The target is a DUF6985 domain-containing protein.

Target sequence: MEKKCQDAVFGTMTYKHGWRKKETLTLFEKEWPVTISAAAYREEPITQEEKSSYQNFVEHTTKLMKIAEQQLKEYVCENLVELKEYDPNIDAESLENYVTPKTLLFQQDGTTLLLLECTWDDENGIAVKLLPEIAIGAQDLFL

Starting minibinder sequence: ESLAEIFARMRGLGKGISEDNLFVRLDLKLQIERDGGDPAAILKRLREERQYVSKDPNASRAVISHLDEMIKRQEAQQ

Predicted structure:
């Protein structure tokens, strides 16, 4: 039986190696099922840093997701020649065909990471840090 | 061996690392960081996590295989 908690900020969360719930996010004008995850030591409560970053994300979701779109587009454009060696069909004007958001991760240091699969690197994927500052790169850079 | 080196090796699960692998990795990282980084404590924590994961009938085989590899590597350093 999976354990649940009622967090004042995140709402109902299910524990499975951290606290999780499913949500829908809009990216590139498509809706995607994603996992919202708050990292936790064992089944400890979600930290205040994680709650604050989630509140910030919820209050600014549309803006932050548009920033994520811009970051992904700029990343692809800046690296297009190299990325086409891995996926020759990549097209920055239709990135919804080349990235798949999977997880919105809230870490205990207060960072918020959007984790995505991408066609040009199925081993490392891509991540956009949205809070407290904007950055983009392979997922391992931030984890 | 440092915690950072241990978790760098966890990233080498290969193609198609599932979300479950990611979350187990992050959970384990937090557990080891909380308990400190001495070799005996690391090995003990790895074994505890392996036992915990094995009780889940839906556990990922990739997660189990990765934990087994990490345990074997840690044992070889004893």

Every structure and outcome here is a computed prediction, not a laboratory measurement.

## Round 1: Phe23Leu/Gln31Ala

On binder helix 2, Phe23 rests against target Arg20, Thr35, Ser37 and Thr103, while Gln31 contacts target Tyr41 and hydrogen-bonds to Arg42. What is the predicted binding consequence of Phe23Leu/Gln31Ala?

Result: Decline. No reliable bound arrangement emerges. Both smaller side chains probably cover less of the target, though their effects cannot be separated. The starting design remains the parent sequence.

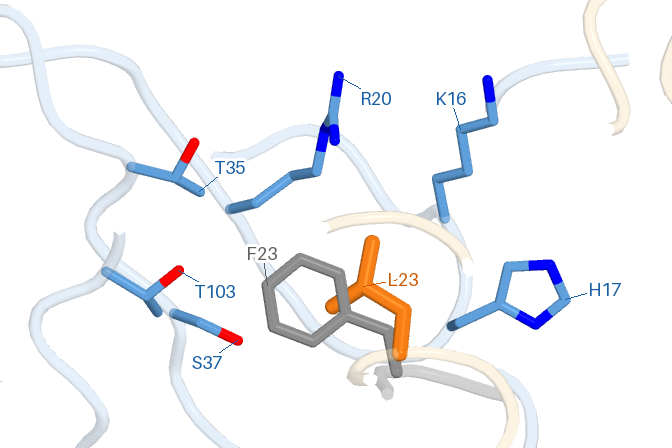
Phe23Leu, with the old side chain gray, the new one orange, and target residues including Arg20, Thr35, Ser37 and Thr103 blue. Only one of the repeated predictions is pictured each time, with dashes for its possible hydrogen bonds; a bond that most other predictions lack is treated as absent in the text.

## Round 2: Asp35Lys/Glu49Lys

Binder Asp35, on helix 2, hydrogen-bonds to target Tyr41, and binder Glu49, on helix 3, to target His17. Is Asp35Lys/Glu49Lys predicted to bind better or worse than the parent sequence?

Result: Worse; modelled binding drops, and the binder's placement becomes uncertain. Two new positive charges may be unwelcome near target Arg42.

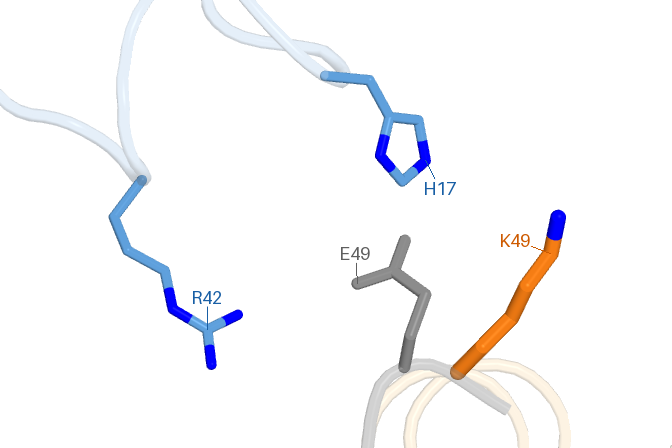
Glu49Lys, overlaid on the parent's pose, with target His17 and Arg42.

## Round 3: Asp20Glu

Asp20, on binder helix 2, forms a salt bridge with target Arg20. Should I prioritize Asp20Glu when choosing binders to make?

Result: Yes; predicted binding rises, and this becomes the parent sequence. Glu20 only grazes target Lys16, the Arg20 bridge disappears, and binder Leu26 leaves target Leu105. Glutamate carries the same charge one carbon farther out, but the contacts do not explain the gain.

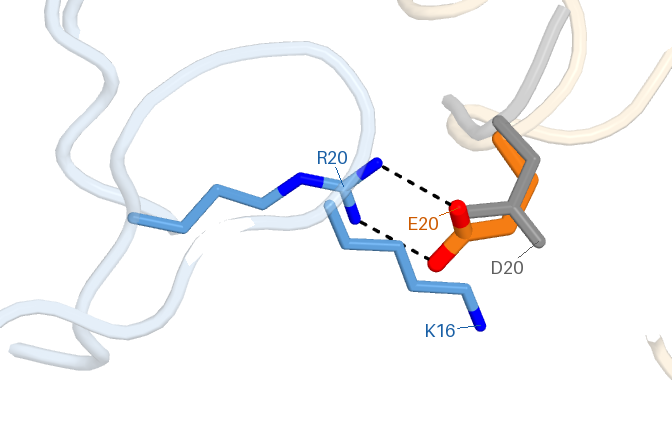
Asp20Glu with target Lys16 and Arg20.

## Round 4: Glu20Asp/Tyr52Glu

Binder Glu20 brushes target Lys16, and Tyr52, on binder helix 3, lies against target His17. What verdict describes the expected effect of Glu20Asp/Tyr52Glu on binding?

Result: Decline. It is large, with no dependable pose. Restoring aspartate undoes the previous gain, and the size of the drop suggests that replacing the aromatic ring beside His17 with a charge costs something too.

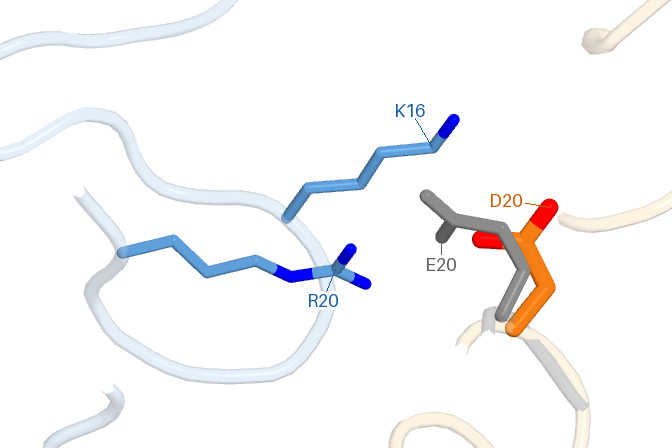
Glu20Asp with target Lys16 and Arg20.

## Round 5: Leu26Ala

Leu26, on binder helix 2, touches target Leu143. If I order Leu26Ala, should I expect better or worse binding than from the parent sequence?

Result: Far worse; predicted binding drops steeply, and no convincing complex forms. Alanine's methyl group is probably too small to fill the hydrophobic space that leucine occupies.

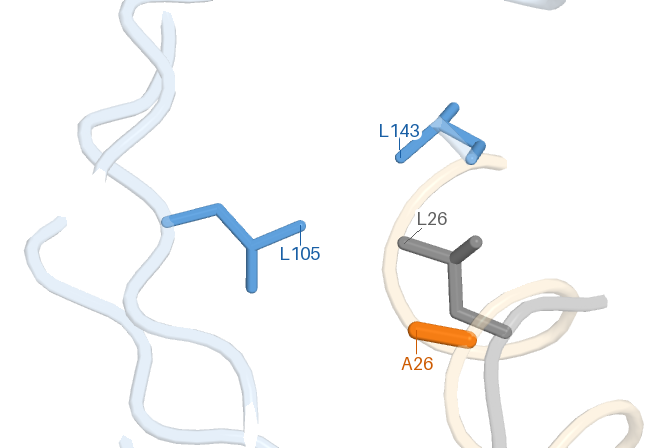
Leu26Ala with target Leu105 and Leu143.

## Round 6: Glu19Tyr/Asp35Leu

On binder helix 2, Glu19 hydrogen-bonds to target Thr35 and Thr103, while Asp35 both leans on and hydrogen-bonds to target Tyr41. Does Glu19Tyr/Asp35Leu deserve priority?

Result: No; computed binding falls sharply, leaving the pose in doubt. Tyrosine may not engage both threonines as a carboxylate does, and leucine's side chain cannot hydrogen-bond. Either could be responsible.

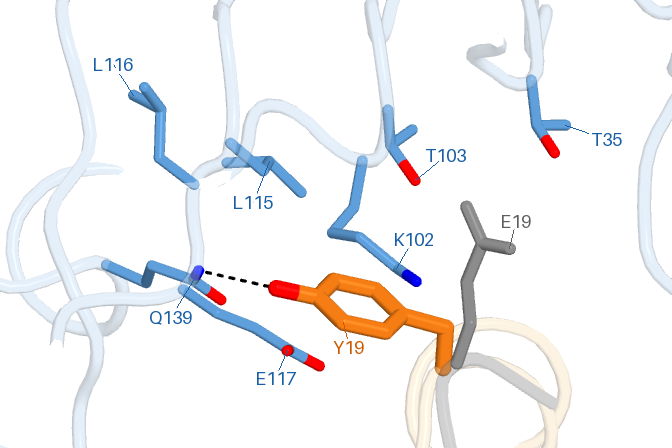
Glu19Tyr with target residues including Thr35, Lys102 and Thr103.

## Round 7: Arg34Phe

Arg34, on binder helix 2, lies against target Tyr41 and forms a salt bridge with target Glu44. What is Arg34Phe's predicted effect on binding?

Result: Decline. The loss is large, and the binder cannot be placed reliably. A rigid, uncharged ring seems a poor substitute for arginine, which offers both packing and charge pairing.

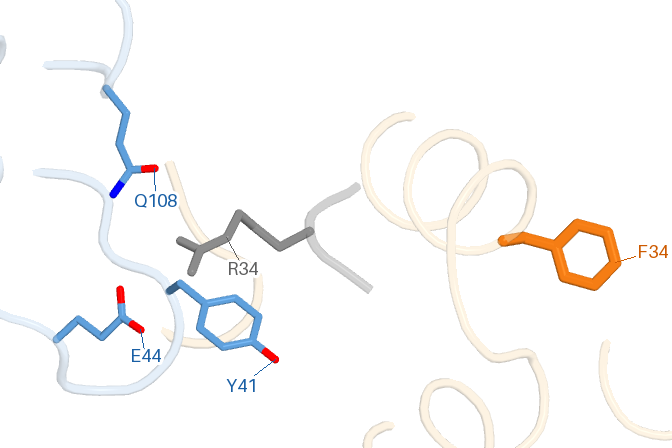
Arg34Phe, overlaid on the parent's pose, with target Tyr41, Glu44 and Gln108.

## Round 8: Lys15Tyr/Arg34Glu

Lys15, in a binder loop, just reaches target Glu123, while binder Arg34 engages target Tyr41 and Glu44. Is Lys15Tyr/Arg34Glu expected to bind better or worse than the parent sequence?

Result: Worse; predicted binding drops. Tyr15 finds no lasting contact. Glu34 still touches Tyr41 but cannot pair with the like-charged Glu44, a plausible cause, although the loop edit may contribute.

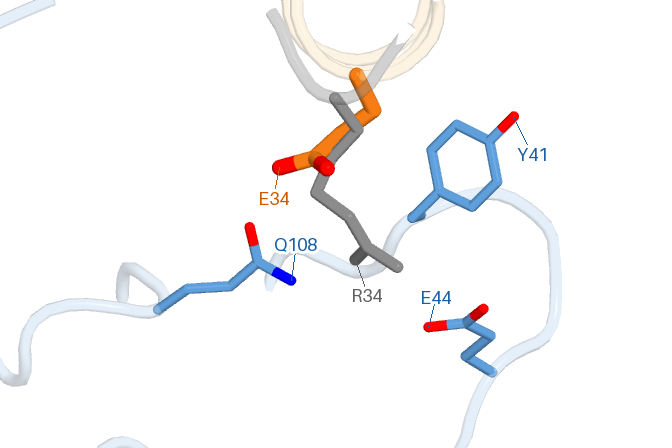
Arg34Glu with target Tyr41, Glu44 and Gln108.

## Round 9: Asp35Glu/Val53Ile

Binder Asp35 contacts and hydrogen-bonds to target Tyr41, and Val53, on binder helix 3, skims target His17. Should I prioritize Asp35Glu/Val53Ile?

Result: No; modelled binding falls. Glu35 keeps Tyr41 and adds a salt bridge to target Arg42, while Ile53 has no stable partner. Binder Glu20 and Leu26 gain target Lys16 and Leu105, respectively. However, binder Arg11 and Arg25 lose their bridges to target Asp140, as does binder Glu48 to Arg42, which may outweigh the gains.

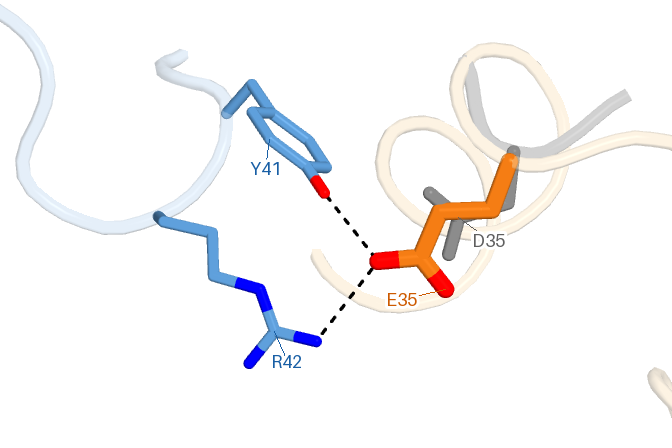
Asp35Glu with target Tyr41 and Arg42.

## Round 10: Glu20Ile

Binder Glu20 makes only glancing contact with target Lys16. Which word sums up the computed binding consequence of Glu20Ile?

Result: Decline. It is steep, with no trustworthy pose. Isoleucine may forfeit attraction to target Lys16 and Arg20, and its branching suits a helix less well. Since aspartate also trails glutamate, charge alone seems insufficient.

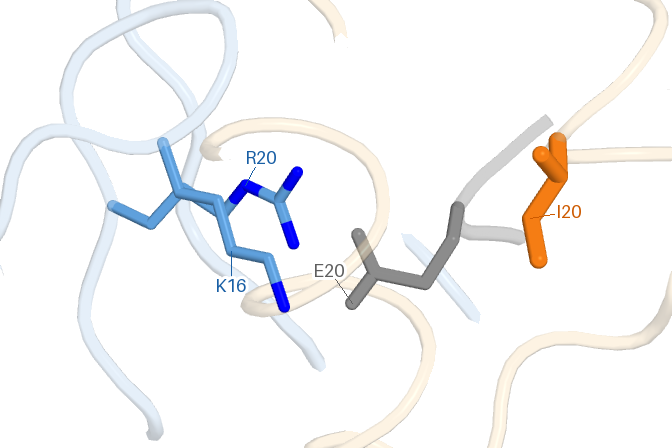
Glu20Ile, overlaid on the parent's pose, with target Lys16 and Arg20.

## Round 11: Arg25Thr/Asp35Val

On binder helix 2, Arg25 forms a salt bridge with target Asp140, and Asp35 holds target Tyr41. Before I order Arg25Thr/Asp35Val, is its predicted binding better or worse?

Result: Worse; expected binding drops. Neither new residue keeps a consistent target contact. The lost polar interactions may be the reason, or the weaker helix preference of threonine compared with arginine.

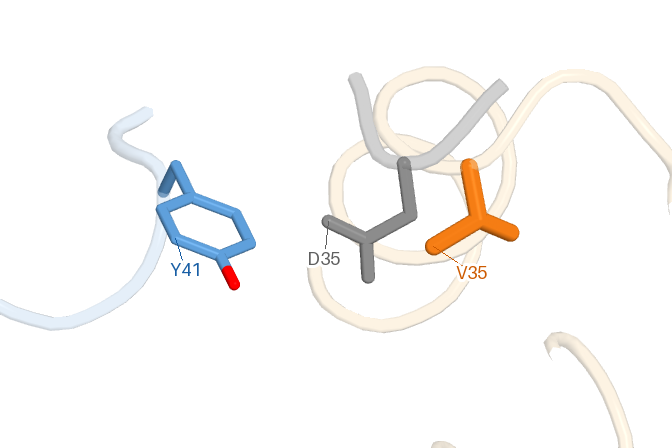
Asp35Val with target Tyr41.

## Round 12: Arg25Tyr/Asp27Gly

Binder Arg25 pairs with target Asp140, and Asp27, on the same helix, sits against target His17. Should Arg25Tyr/Asp27Gly be a priority?

Result: Yes; predicted binding rises greatly, and this becomes the parent sequence. Tyr25 lies against target Leu143 and hydrogen-bonds to its backbone, while Gly27 lightly touches target Ala40 and Tyr41.

The binder shifts. Its Arg11, Glu19 and Glu20 gain packing against target Leu143, Thr35 and His17, respectively. Its Phe23 leaves target Thr35 and Thr103, and its Leu26 leaves Leu143. Tyrosine may supply an anchor while glycine makes room for the new fit, but neither edit is tested alone.

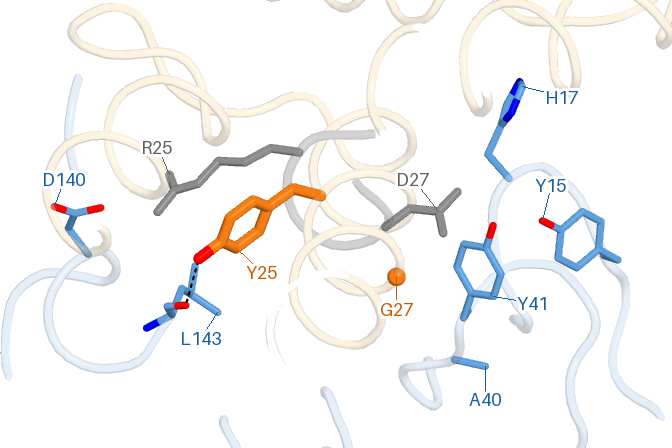
Arg25Tyr/Asp27Gly with target residues including His17, Ala40, Tyr41, Asp140 and Leu143.

## Round 13: Met70Ala/Gln77Gly

Met70 and Gln77, on binder helix 4, have no persistent target contact. What is the modelled binding consequence of Met70Ala/Gln77Gly?

Result: Decline. It is large, though both positions stay off the interface. Binder Glu20 trades target His17 for Lys16. Binder Leu22 and Phe23 gain target Leu115 and Thr35, while binder Arg11 and Glu19 lose packing against Leu143 and Thr35. These exchanges offer no clear explanation; the smaller residues may weaken the binder's own fold.

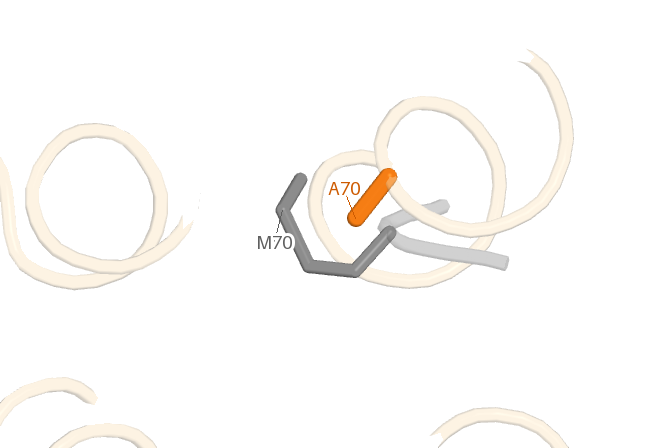
Met70Ala, with no target residue close enough to draw.

## Round 14: Lys29Glu/Asn58Ser

Lys29, on binder helix 2, hydrogen-bonds to the backbone of target Leu143, and Asn58, in a binder loop, grazes target Lys16. Would Lys29Glu/Asn58Ser be expected to bind better or worse than the parent sequence?

Result: Far worse; predicted binding drops sharply, and the pose is unresolved. Glutamate cannot donate lysine's hydrogen bond and may be repelled by the end of the target chain. Asn58Ser could also contribute.

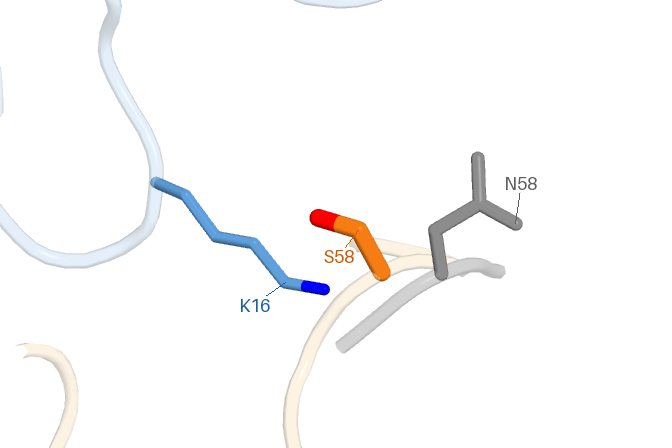
Asn58Ser, overlaid on the parent's pose, with target Lys16.

## Round 15: Leu26Gln/Arg34Lys

Binder Leu26 now nestles against target Ala39 and Leu105, and binder Arg34 pairs with target Glu44. Is Leu26Gln/Arg34Lys worth prioritizing?

Result: No; computed binding falls. Gln26 keeps both contacts and adds a hydrogen bond to target Gln107, but Lys34 holds nothing steadily. The cost may come from a polar amide in a hydrophobic patch, lysine's shorter reach, or both.

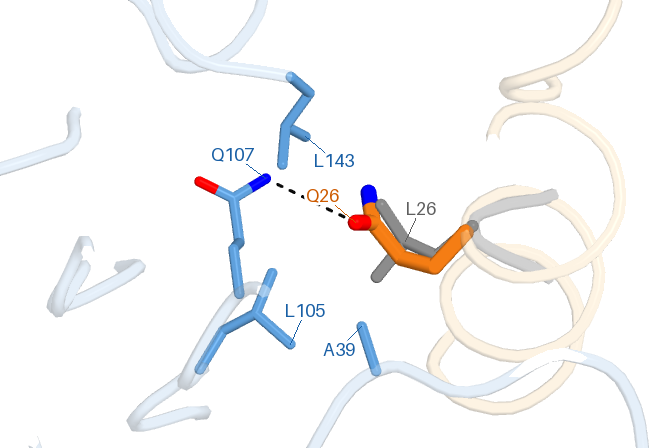
Leu26Gln with target Ala39, Leu105, Gln107 and Leu143.

## Round 16: Glu1Met

Glu1, in the binder's opening loop, has no regular target partner. What is the predicted binding consequence of Glu1Met?

Result: Decline. Met1 has no such partner either. Binder Phe23 gains target Thr35 and loses target Gly18, but this distant change does not readily explain the result.

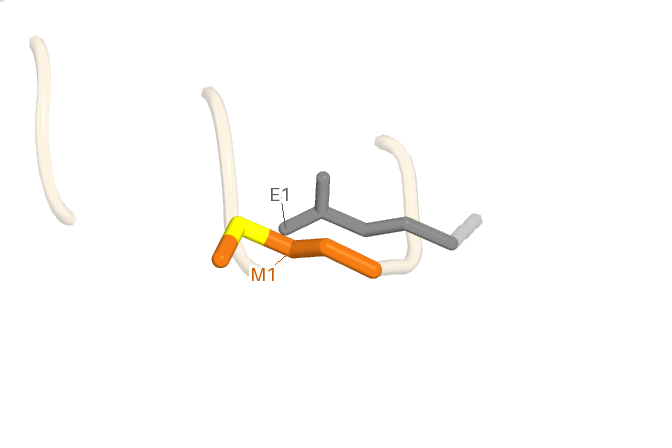
Glu1Met, with no target residue close enough to draw.

## Round 17: Gln31Met

Gln31, on binder helix 2, rests against target Tyr41. If I order Gln31Met, should I expect better or worse binding than from the parent sequence?

Result: Worse; modelled binding drops. Met31 keeps Tyr41, and binder Glu20 gains a salt bridge to target Lys16. However, binder Phe23 leaves target Gly18, and hydrogen bonds vanish from binder Tyr52 to target Glu43 and from the binder's Ser60 backbone to target His17. Polar glutamine may seat the wider interface better.

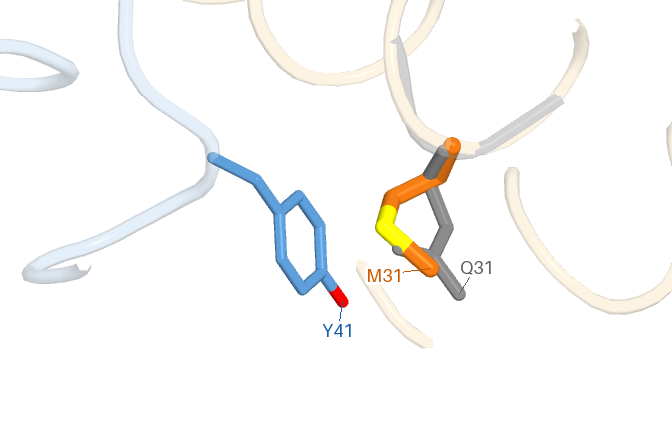
Gln31Met with target Tyr41.

## What does this target want from a binder?

The best design comes from round 12, carries Asp20Glu/Arg25Tyr/Asp27Gly, and is predicted to bind far better than the start, with a confidently modelled interface.

Final sequence: ESLAEIFARMRGLGKGISEENLFVYLGLKLQIERDGGDPAAILKRLREERQYVSKDPNASRAVISHLDEMIKRQEAQQ

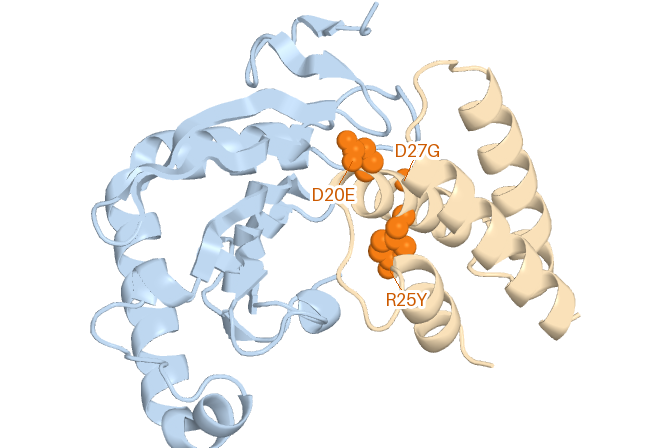
The final complex, with the target pale blue, the binder pale orange, and side chains that differ from the start as orange spheres.

The predictions favor an interface carried by binder helix 2. Single edits give the clearest preferences: a long acid at position 20, hydrophobic leucine at 26, polar glutamine at 31, and arginine at 34, facing target Glu44. Tyrosine at 25, against target Leu143, and glycine at 27 are favored as a pair.

Paired edits suggest, less firmly, keeping binder Glu19 for target Thr35 and Thr103, aromatic binder Phe23 and Tyr52 for packing, and binder Lys29 for the Leu143 backbone. Every variant replacing binder Asp35 also fares worse, though always with a second edit.

The predictions disfavor shrinking binder Leu26, making its Glu20 or Arg34 hydrophobic, the charge reversals tried here, and trimming helix 4 even away from the target. An added salt bridge or hydrogen bond is no guarantee of improvement, since several variants gain one while losing contacts elsewhere and are predicted to bind worse.